The target, a PEP-CTERM sorting domain-containing protein from Sphaerotilaceae: MKHRHLLAAGLLSLAGLTSAQAAVVNLAANGNWNDFLVGELLAVDGGLGWIDNSGEALSFSFTVAAGTVGRLTVVDAGFAGDVFSVVAKGVGLGNTSAVAVQGYAAAPDAGTDFDLALTTPAFSRGIYAFQAGTYSVSGLLVQSVLDDFGPLNSTVGALKLEVSAVPEPATVTLLLAGLGLAGAARRRRTQ

The starting binder, a nanobody numbered sequentially along its chain: QVQLVESGGGLVQPGGSLRLSCAASGFAFMIYDMNWVRQPPGKGLEWVSGISGFEGTTTYADSVEGRFTIIRDNDKKMVYLQMTSLKTEDTAVYYCARYFNYRSRGTLDHEGQGTQVTVSS

Computed backbone of the complex, before any changes:
């Protein structure tokens, strides 16, 4: 019933002529959630990578300003039990946290309440640090909630970026002899 | 918060028609299959119809095929059940759900109250 589409999609992807468009979302360092989907039947490429609402492959672009460090939080939502691998600039950052494989009937369900998901241990999460620079982040579903027929291969997740200033403890201490205001004039870039 | 809200039920004579609606919120509606499930008086849950999330492939229980039509609208996050040629045995509370677990026999993944359909002379 649910999975009869899979065979046709798999055969098309083996042709090597798939036309894939990539969607890029610019990710602001404002701590707001930005969602992504995984949906084997919705994905234009028939795969398990992060996609937008049109099924196009999705990546998140961002810049961590000089003098700051970035903290990227990735969280699974929907039914608990999914795990993502996370990639930045073509380099694997590791999987989101290990969680039990769940059947959909028993799995906790956060829907699109990503804050609830982040505070509930059954939902997988990853926290990744970034130095100053420009990055592109994407991911792939590597563990799925199960339905009656096997892996569901459908879920929702989100990520957010937060930045904080790199501490300057020694410089501030040395400025006590009359240059302390110069250090204070550089604004922290937390928002 | 995940919500599924059913409406459109009522009292109808045999041979009549009704259209049920299900409004979804709080989850990524477009990636999930949607189903109608019913509970006749004094009985367990019975699957009625399903529609897939991607291609809109529809399926029906034998007892309703040819009489009921399931429809989804991903933009409005709505599922409908168009019912025609209603029979007294169609009397039930109707629920929409993302999943119906056959192994658990009547486990739903929603918190809605359902909508009552009564087919009576």
């Amino acid at each position: 019933m649910k999975h009869r589409h899979l065979l046709a999609a798999g055969l098309l992807s083996l042709a090597g002529l798939t036309s894939a468009q990539a969607a890029v979302v610019n990710l602001a360092a404002n701590g707001n959630w930005n969602d992504f989907l995984v949906g084997e039947l919705l994905a234009v490429d028939g795969g398990l990578g992060w996609i937008d609402n049109s099924g196009e492959a999705l990546s998140f672009s961002f810049t961590v300003a000089a003098g700051t460090v970035g903290r990227l939080t990735v969280v699974d939502a929907g039914f608990a039990g999914d795990v993502f691998s996370v990639v930045a600039k073509g380099v694997g950052l590791g999987n989101t946290s290990a969680v039990a494989v769940q059947g959909y009937a028993a799995a906790p369900d956060a829907g699109t309440d990503f804050d609830l998901a982040l505070t509930t241990p059954a939902f997988s999460r990853g926290i990744y640090a970034f130095q100053a620079g420009t990055y592109s982040v994407s991911g792939l579903l590597v563990q799925s909630v199960l339905d009656d027929f096997g892996p569901l291969n459908s879920t929702v997740g989100a990520l957010k970026l937060e930045v904080s200033a790199v501490p300057e403890p020694a410089t501030v201490t040395l400025l006590l002899a009359g240059l302390g205001l110069a250090g204070a004039a550089r604004r922290r870039r937390t928002q | 918060q995940v919500q599924l809200v059913e409406s459109g039920g009522g009292l109808v004579q045999p041979g009549g028609s009704l259209r049920l609606s299900c409004a979804a919120s709080g989850f990524a509606f477009m990636i999930y299959d949607m189903n109608w499930v019913r509970q006749p008086p004094g009985k367990g849950l019975e699957w009625v119809s399903g529609i897939s999330g991607f291609e809109g492939t529809t399926t029906y229980a034998d007892s309703v095929e040819g009489r009921f039509t399931i429809i989804r609208d991903n933009d409005k996050k709505m599922v409908y059940l168009q019912m025609t040629s209603l029979k007294t045995e169609d009397t039930a509370v109707y629920y929409c759900a993302r999943y119906f677990n056959y192994r658990s026999r009547g486990t739903l993944d929603h918190e809605g109250q359902g909508t009552q359909v009564t087919v009576s002379s």

At the site, binder Ala28, Met30, Ile31 and Phe54 cover a largely hydrophobic patch formed by target Leu37, Leu41, Leu42, Asn53, Thr155 and Val156. Binder Tyr32, Arg98, Tyr99 and Asn101 gather around target Phe79 and Tyr104, while the backbone of binder Gly26 hydrogen-bonds to target Thr112. All structures and outcomes here are computed predictions, not experimental measurements.

## Step 1: R98I/D109W

Does R98I/D109W help or harm predicted binding? It harms it greatly, so the start remains the incumbent, the best design so far.

Binder Arg98 lies against target Phe79 and forms a salt bridge with target Asp109, while the binder's own Asp109 only grazes that ring. The variant cannot be placed reliably. Isoleucine's inability to form the bridge may matter, but so may tryptophan's bulk.

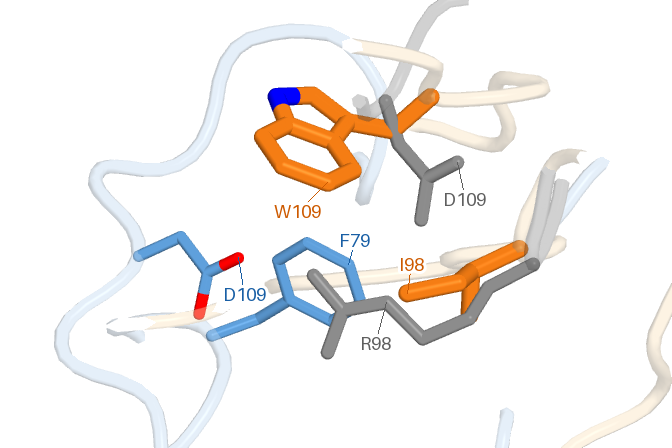
R98I/D109W laid onto the earlier pose, with old side chains gray, new ones orange, and target Phe79 and Asp109 blue. The close-ups each come from a single predicted structure, whose polar contacts are dashed; the description keeps to bonds found in a majority of the models.

## Step 2: M30Y

Does M30Y strengthen modelled binding? No, it is predicted to become much weaker.

Binder Met30 nestles against target Leu37, Leu42 and Asn53, but with tyrosine no dependable pose emerges. A broad, rigid ring probably fits poorly where methionine can bend.

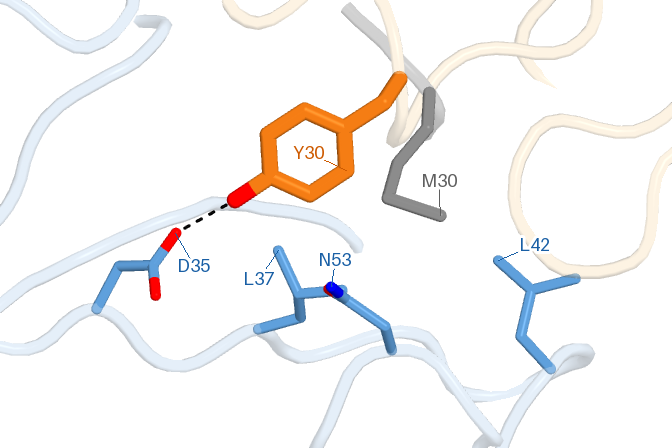
M30Y beside target Asp35, Leu37, Leu42 and Asn53.

## Step 3: F27H

Does predicted binding survive F27H intact? No, it weakens sharply in the model.

Binder Phe27 only brushes target Gly111 and Thr112, yet histidine leaves the binder's placement uncertain. Such light contact does not explain the loss; perhaps phenylalanine supports the binder's own loop.

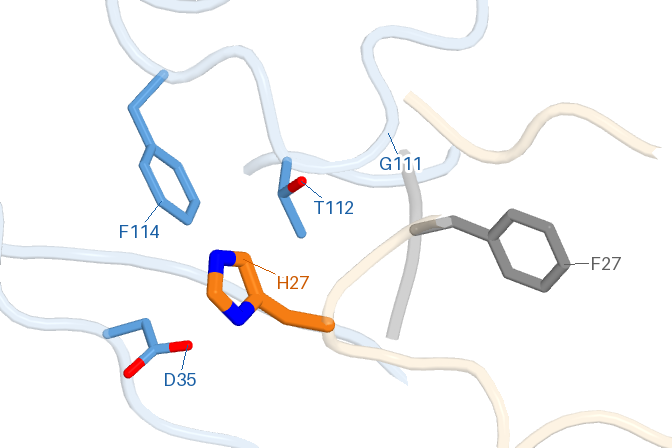
F27H laid onto the earlier pose, near target Gly111, Thr112 and Phe114.

## Step 4: F100P

Is F100P expected to raise affinity? Yes, computed affinity improves, and this variant becomes the incumbent.

Binder Phe100 scarcely reaches target Tyr104. In a shifted pose, Pro100 rests against both Tyr104 and Phe79 of the target. Proline's compact ring suits aromatic faces and may also steady the loop.

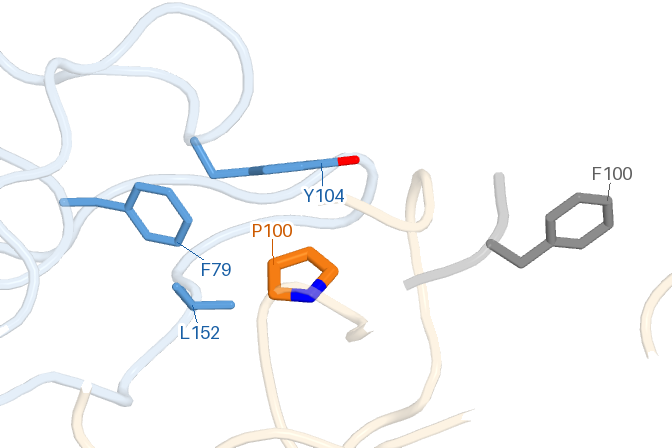
F100P with target Phe79, Tyr104 and Leu152, the old binder laid onto the new pose.

## Step 5: M30V/Y32F

Does M30V/Y32F hurt predicted binding? No, it helps, and both replacements are carried forward.

Of methionine's target partners Leu37, Leu42 and Asn53, binder Val30 keeps only Leu42. Binder Phe32 meets target Phe79 as tyrosine does, so that contact needs no hydroxyl. The pose moves, bringing binder Asp109 against the same ring. Smaller nonpolar side chains may seat better, though neither replacement can be credited alone.

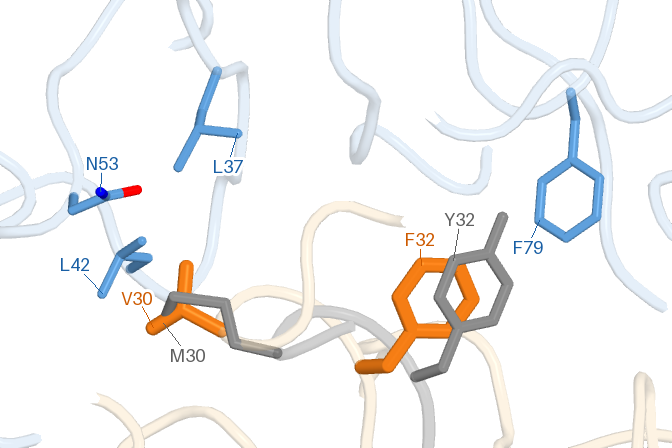
M30V/Y32F with target Leu37, Leu42, Asn53 and Phe79.

## Step 6: S104E/D109E

Does S104E/D109E give the target a stronger predicted partner than the incumbent? No, a far weaker one is expected.

Binder Ser104 skims target Asp147 and Phe149, and binder Asp109 leans on target Phe79 near target Asp109. The variant has no trustworthy pose. Both glutamates would put negative charge near target acids, making repulsion a plausible cause.

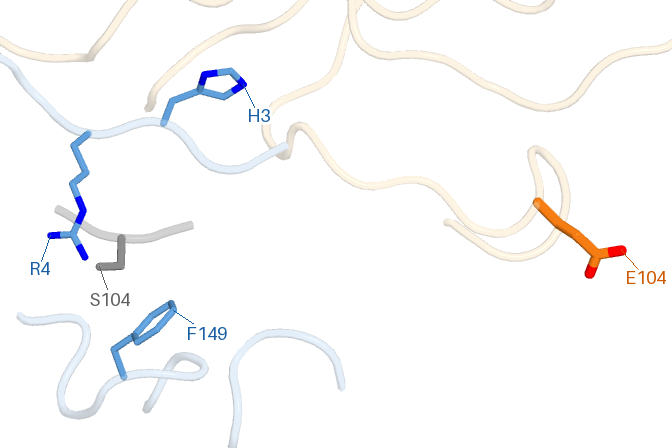
S104E laid onto the earlier pose, with target His3, Arg4 and Phe149.

## Step 7: N101L

Does N101L help or harm modelled binding? It does considerable harm to the prediction.

In the incumbent, binder Asn101 lightly touches target Leu41, Leu152 and Ser154. Leucine makes similarly faint contact with target Leu42 and Ser154, so its added hydrophobicity buys no firm packing. These contacts leave the size of the loss unexplained.

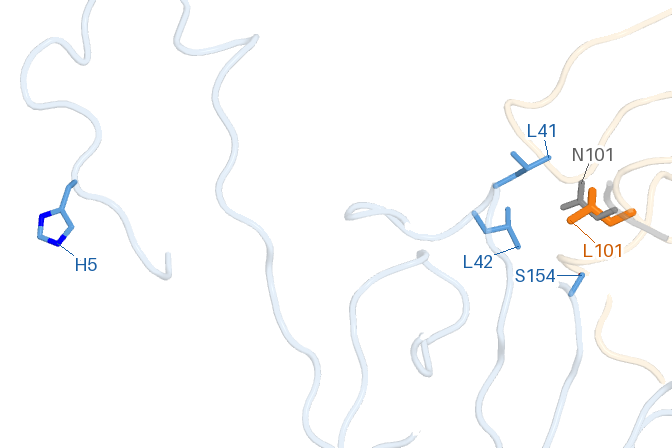
N101L among target His5, Leu41, Leu42 and Ser154.

## Step 8: E55D/D109G

Does E55D/D109G strengthen computed binding? Yes, it is predicted to, and the pair joins the incumbent.

Binder Glu55 grazes target Leu7, and binder Asp109 sits on target Phe79 close to target Asp109. Neither new residue keeps a stable contact, but the pose adjusts and binder Asn101 gains a hydrogen bond to target Asp147. Glycine may relieve repulsion between the like charges, although its effect cannot be separated from that of E55D.

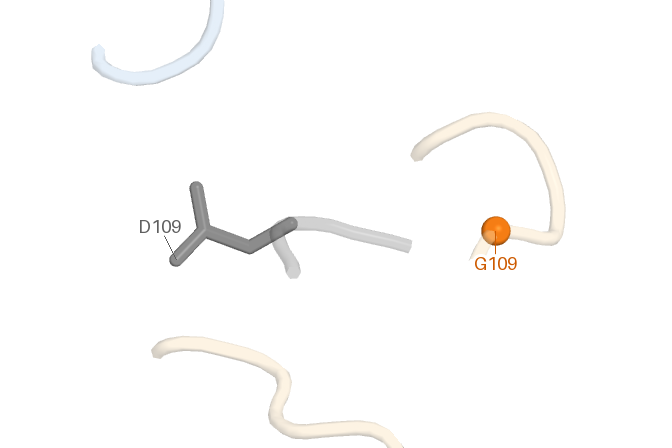
D109G, with the old binder laid onto the new pose and no target residue near enough to draw.

## Step 9: P100V/Y102R

Does predicted binding survive P100V/Y102R? Yes, essentially unchanged, and the incumbent stays.

Binder Pro100 now contacts target Tyr104 and Leu152; valine keeps both and adds Phe79. Meanwhile, binder Arg102 gives up tyrosine's contact with target Leu41, and binder Asn101 leaves target Leu152. The gains and losses may cancel, or each may be small.

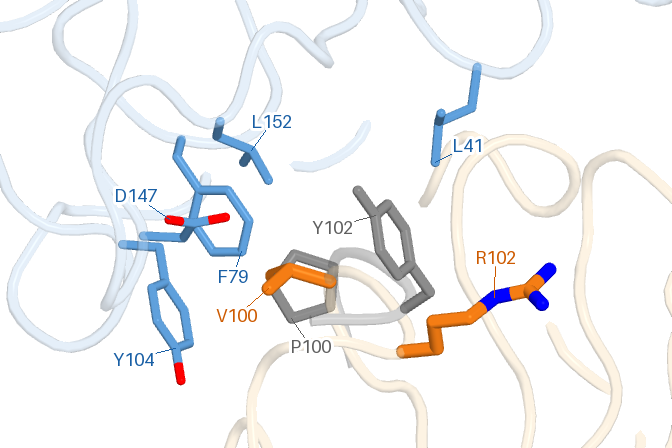
P100V/Y102R with target Leu41, Phe79, Tyr104, Asp147 and Leu152.

## Step 10: F54I/R103N

Does F54I/R103N bring a gain in computed affinity? No, it reduces it.

Binder Phe54 spans target Leu41 and Leu42, whereas isoleucine reaches only Leu41. Binder Arg103 forms a salt bridge with target Asp147, lies along Phe149 and hydrogen-bonds to the Pro151 backbone; short, neutral asparagine does none of this. As the pose shifts, binder Asn101 also loses target Asp147 and Leu152. Either replacement could be responsible.

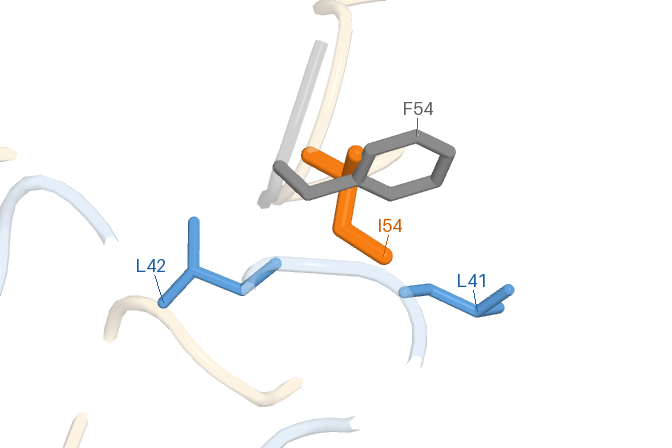
F54I beside target Leu41 and Leu42.

## Step 11: G26A/F54Y

Would G26A/F54Y hurt modelled binding? No, it is predicted to be about neutral, and the incumbent is kept.

Binder Ala26 retains glycine's hydrogen bonds to target Thr112, which use the binder's backbone. Binder Tyr54 covers target Leu41 and Leu42 as phenylalanine does, suggesting that their shared ring is what counts. A new backbone hydrogen bond from binder Ser104 to target Tyr104 brings no evident net benefit.

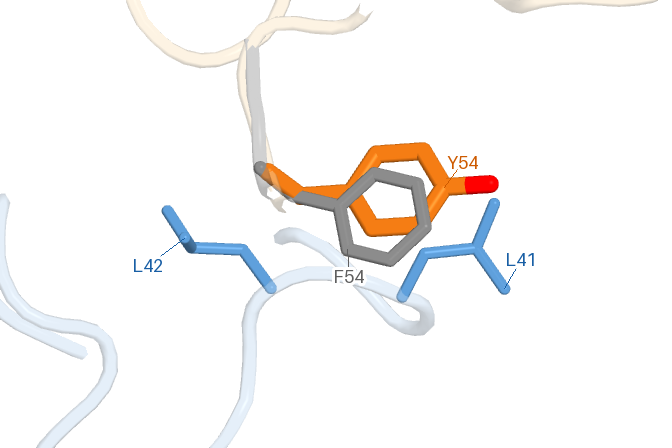
F54Y beside target Leu41 and Leu42.

## Step 12: F54W/N101E

Is F54W/N101E expected to make a stronger partner? No, the modelled partner is much weaker.

Binder Trp54 keeps target Leu42 but loses Leu41. Binder Glu101 loses asparagine's hydrogen bond to target Asp147, which may repel it, and the contact with Leu152. In the altered pose, binder Pro100 leaves target Tyr104 and Leu152, and binder Gly26 loses some hydrogen bonding to target Thr112. Both bulk and charge could contribute.

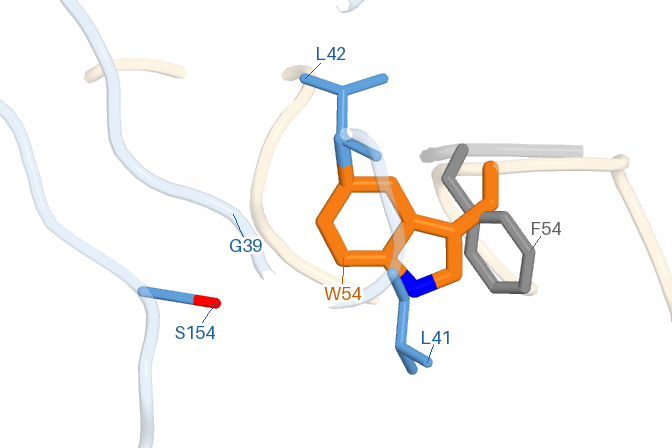
F54W with target Gly39, Leu41, Leu42 and Ser154.

## Step 13: F27W/R103Y

Does F27W/R103Y help or harm predicted binding? It harms it severely.

Binder Trp27 loses phenylalanine's light touch on target Gly111 and Thr112, and binder Tyr103 loses arginine's hold on target Asp147, Phe149 and Pro151. The binder shifts, parting its Phe54 from target Leu42 and its Asn101 from target Asp147 and Leu152. The missing positive charge is a suspect, as in step 10, but is again not isolated.

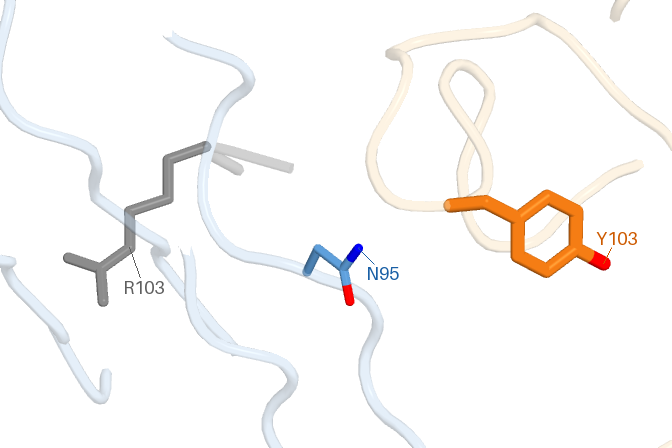
R103Y near target Asn95, the old binder laid onto the new pose.

## Step 14: I31Y/R105W

Does I31Y/R105W strengthen modelled binding? No, it is predicted to be far weaker.

Binder Ile31 rests on target Thr155, while binder Arg105 has no lasting target contact. The variant finds no convincing placement. Tyrosine may crowd the space that isoleucine fills, though tryptophan could also disturb its own loop.

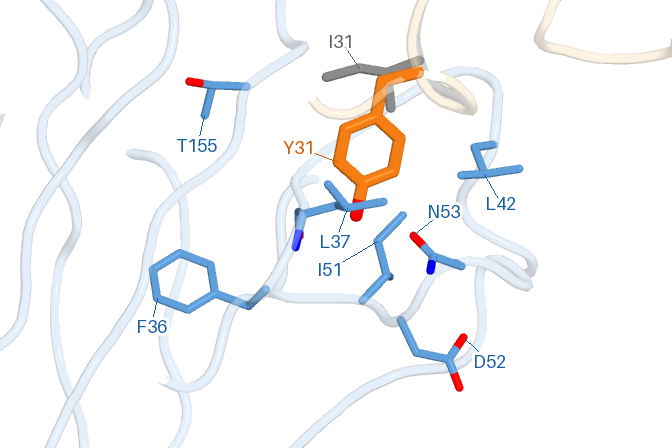
I31Y laid onto the earlier pose, with target residues including Leu37, Leu42, Asn53 and Thr155.

## Step 15: R98H/N101G

Does computed binding come through R98H/N101G intact? No, it falls steeply, and the incumbent stands.

Binder Arg98 pairs with target Asp109, and binder Asn101 hydrogen-bonds to target Asp147 while touching Leu152. The variant's pose is too uncertain to read. Histidine is shorter than arginine and mostly neutral, and glycine has no side chain, so both polar links are probably lost.

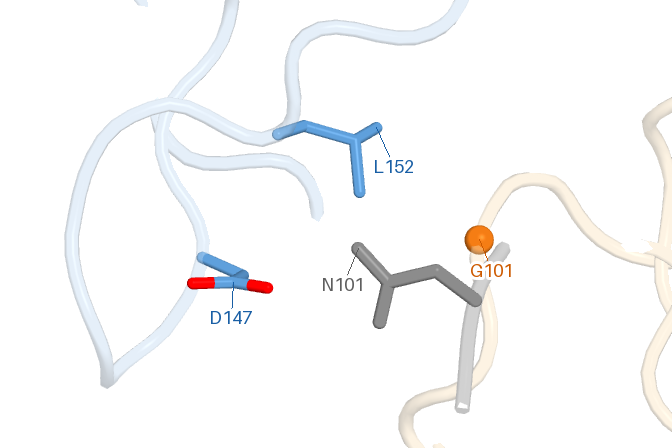
N101G with target Asp147 and Leu152.

## What this target wants

The best design comes from step 8, carries M30V/Y32F/E55D/F100P/D109G, and is predicted to bind far better than the start.

Its sequence: QVQLVESGGGLVQPGGSLRLSCAASGFAFVIFDMNWVRQPPGKGLEWVSGISGFDGTTTYADSVEGRFTIIRDNDKKMVYLQMTSLKTEDTAVYYCARYPNYRSRGTLGHEGQGTQVTVSS

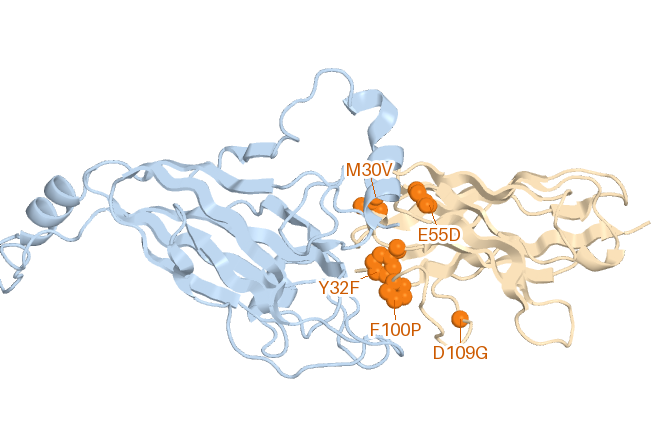
The whole final complex, with the target pale blue, the binder pale orange, and side chains that differ from the start as orange spheres.

The predictions favor moderately sized nonpolar side chains on the hydrophobic patch: binder Ala28, Val30 and Ile31 against target Val156, Leu42 and Thr155, with phenylalanine or tyrosine at binder position 54 across target Leu41 and Leu42. They also favor binder Phe32 on target Phe79, and a compact proline, or perhaps valine, at binder position 100 against target Tyr104 and Leu152.

Around this packing, the favored design joins binder Arg98 to target Asp109, binder Asn101 and Arg103 to target Asp147, and the backbone of binder Gly26 to target Thr112.

On the binder, the predictions argue directly against His27, Tyr30 and Leu101. With less certainty, because the replacements come in pairs, they discourage larger rings at positions 27, 31 and 54, losing Arg98 or Arg103, and placing acids at 101, 104 or 109, near the target's aspartates.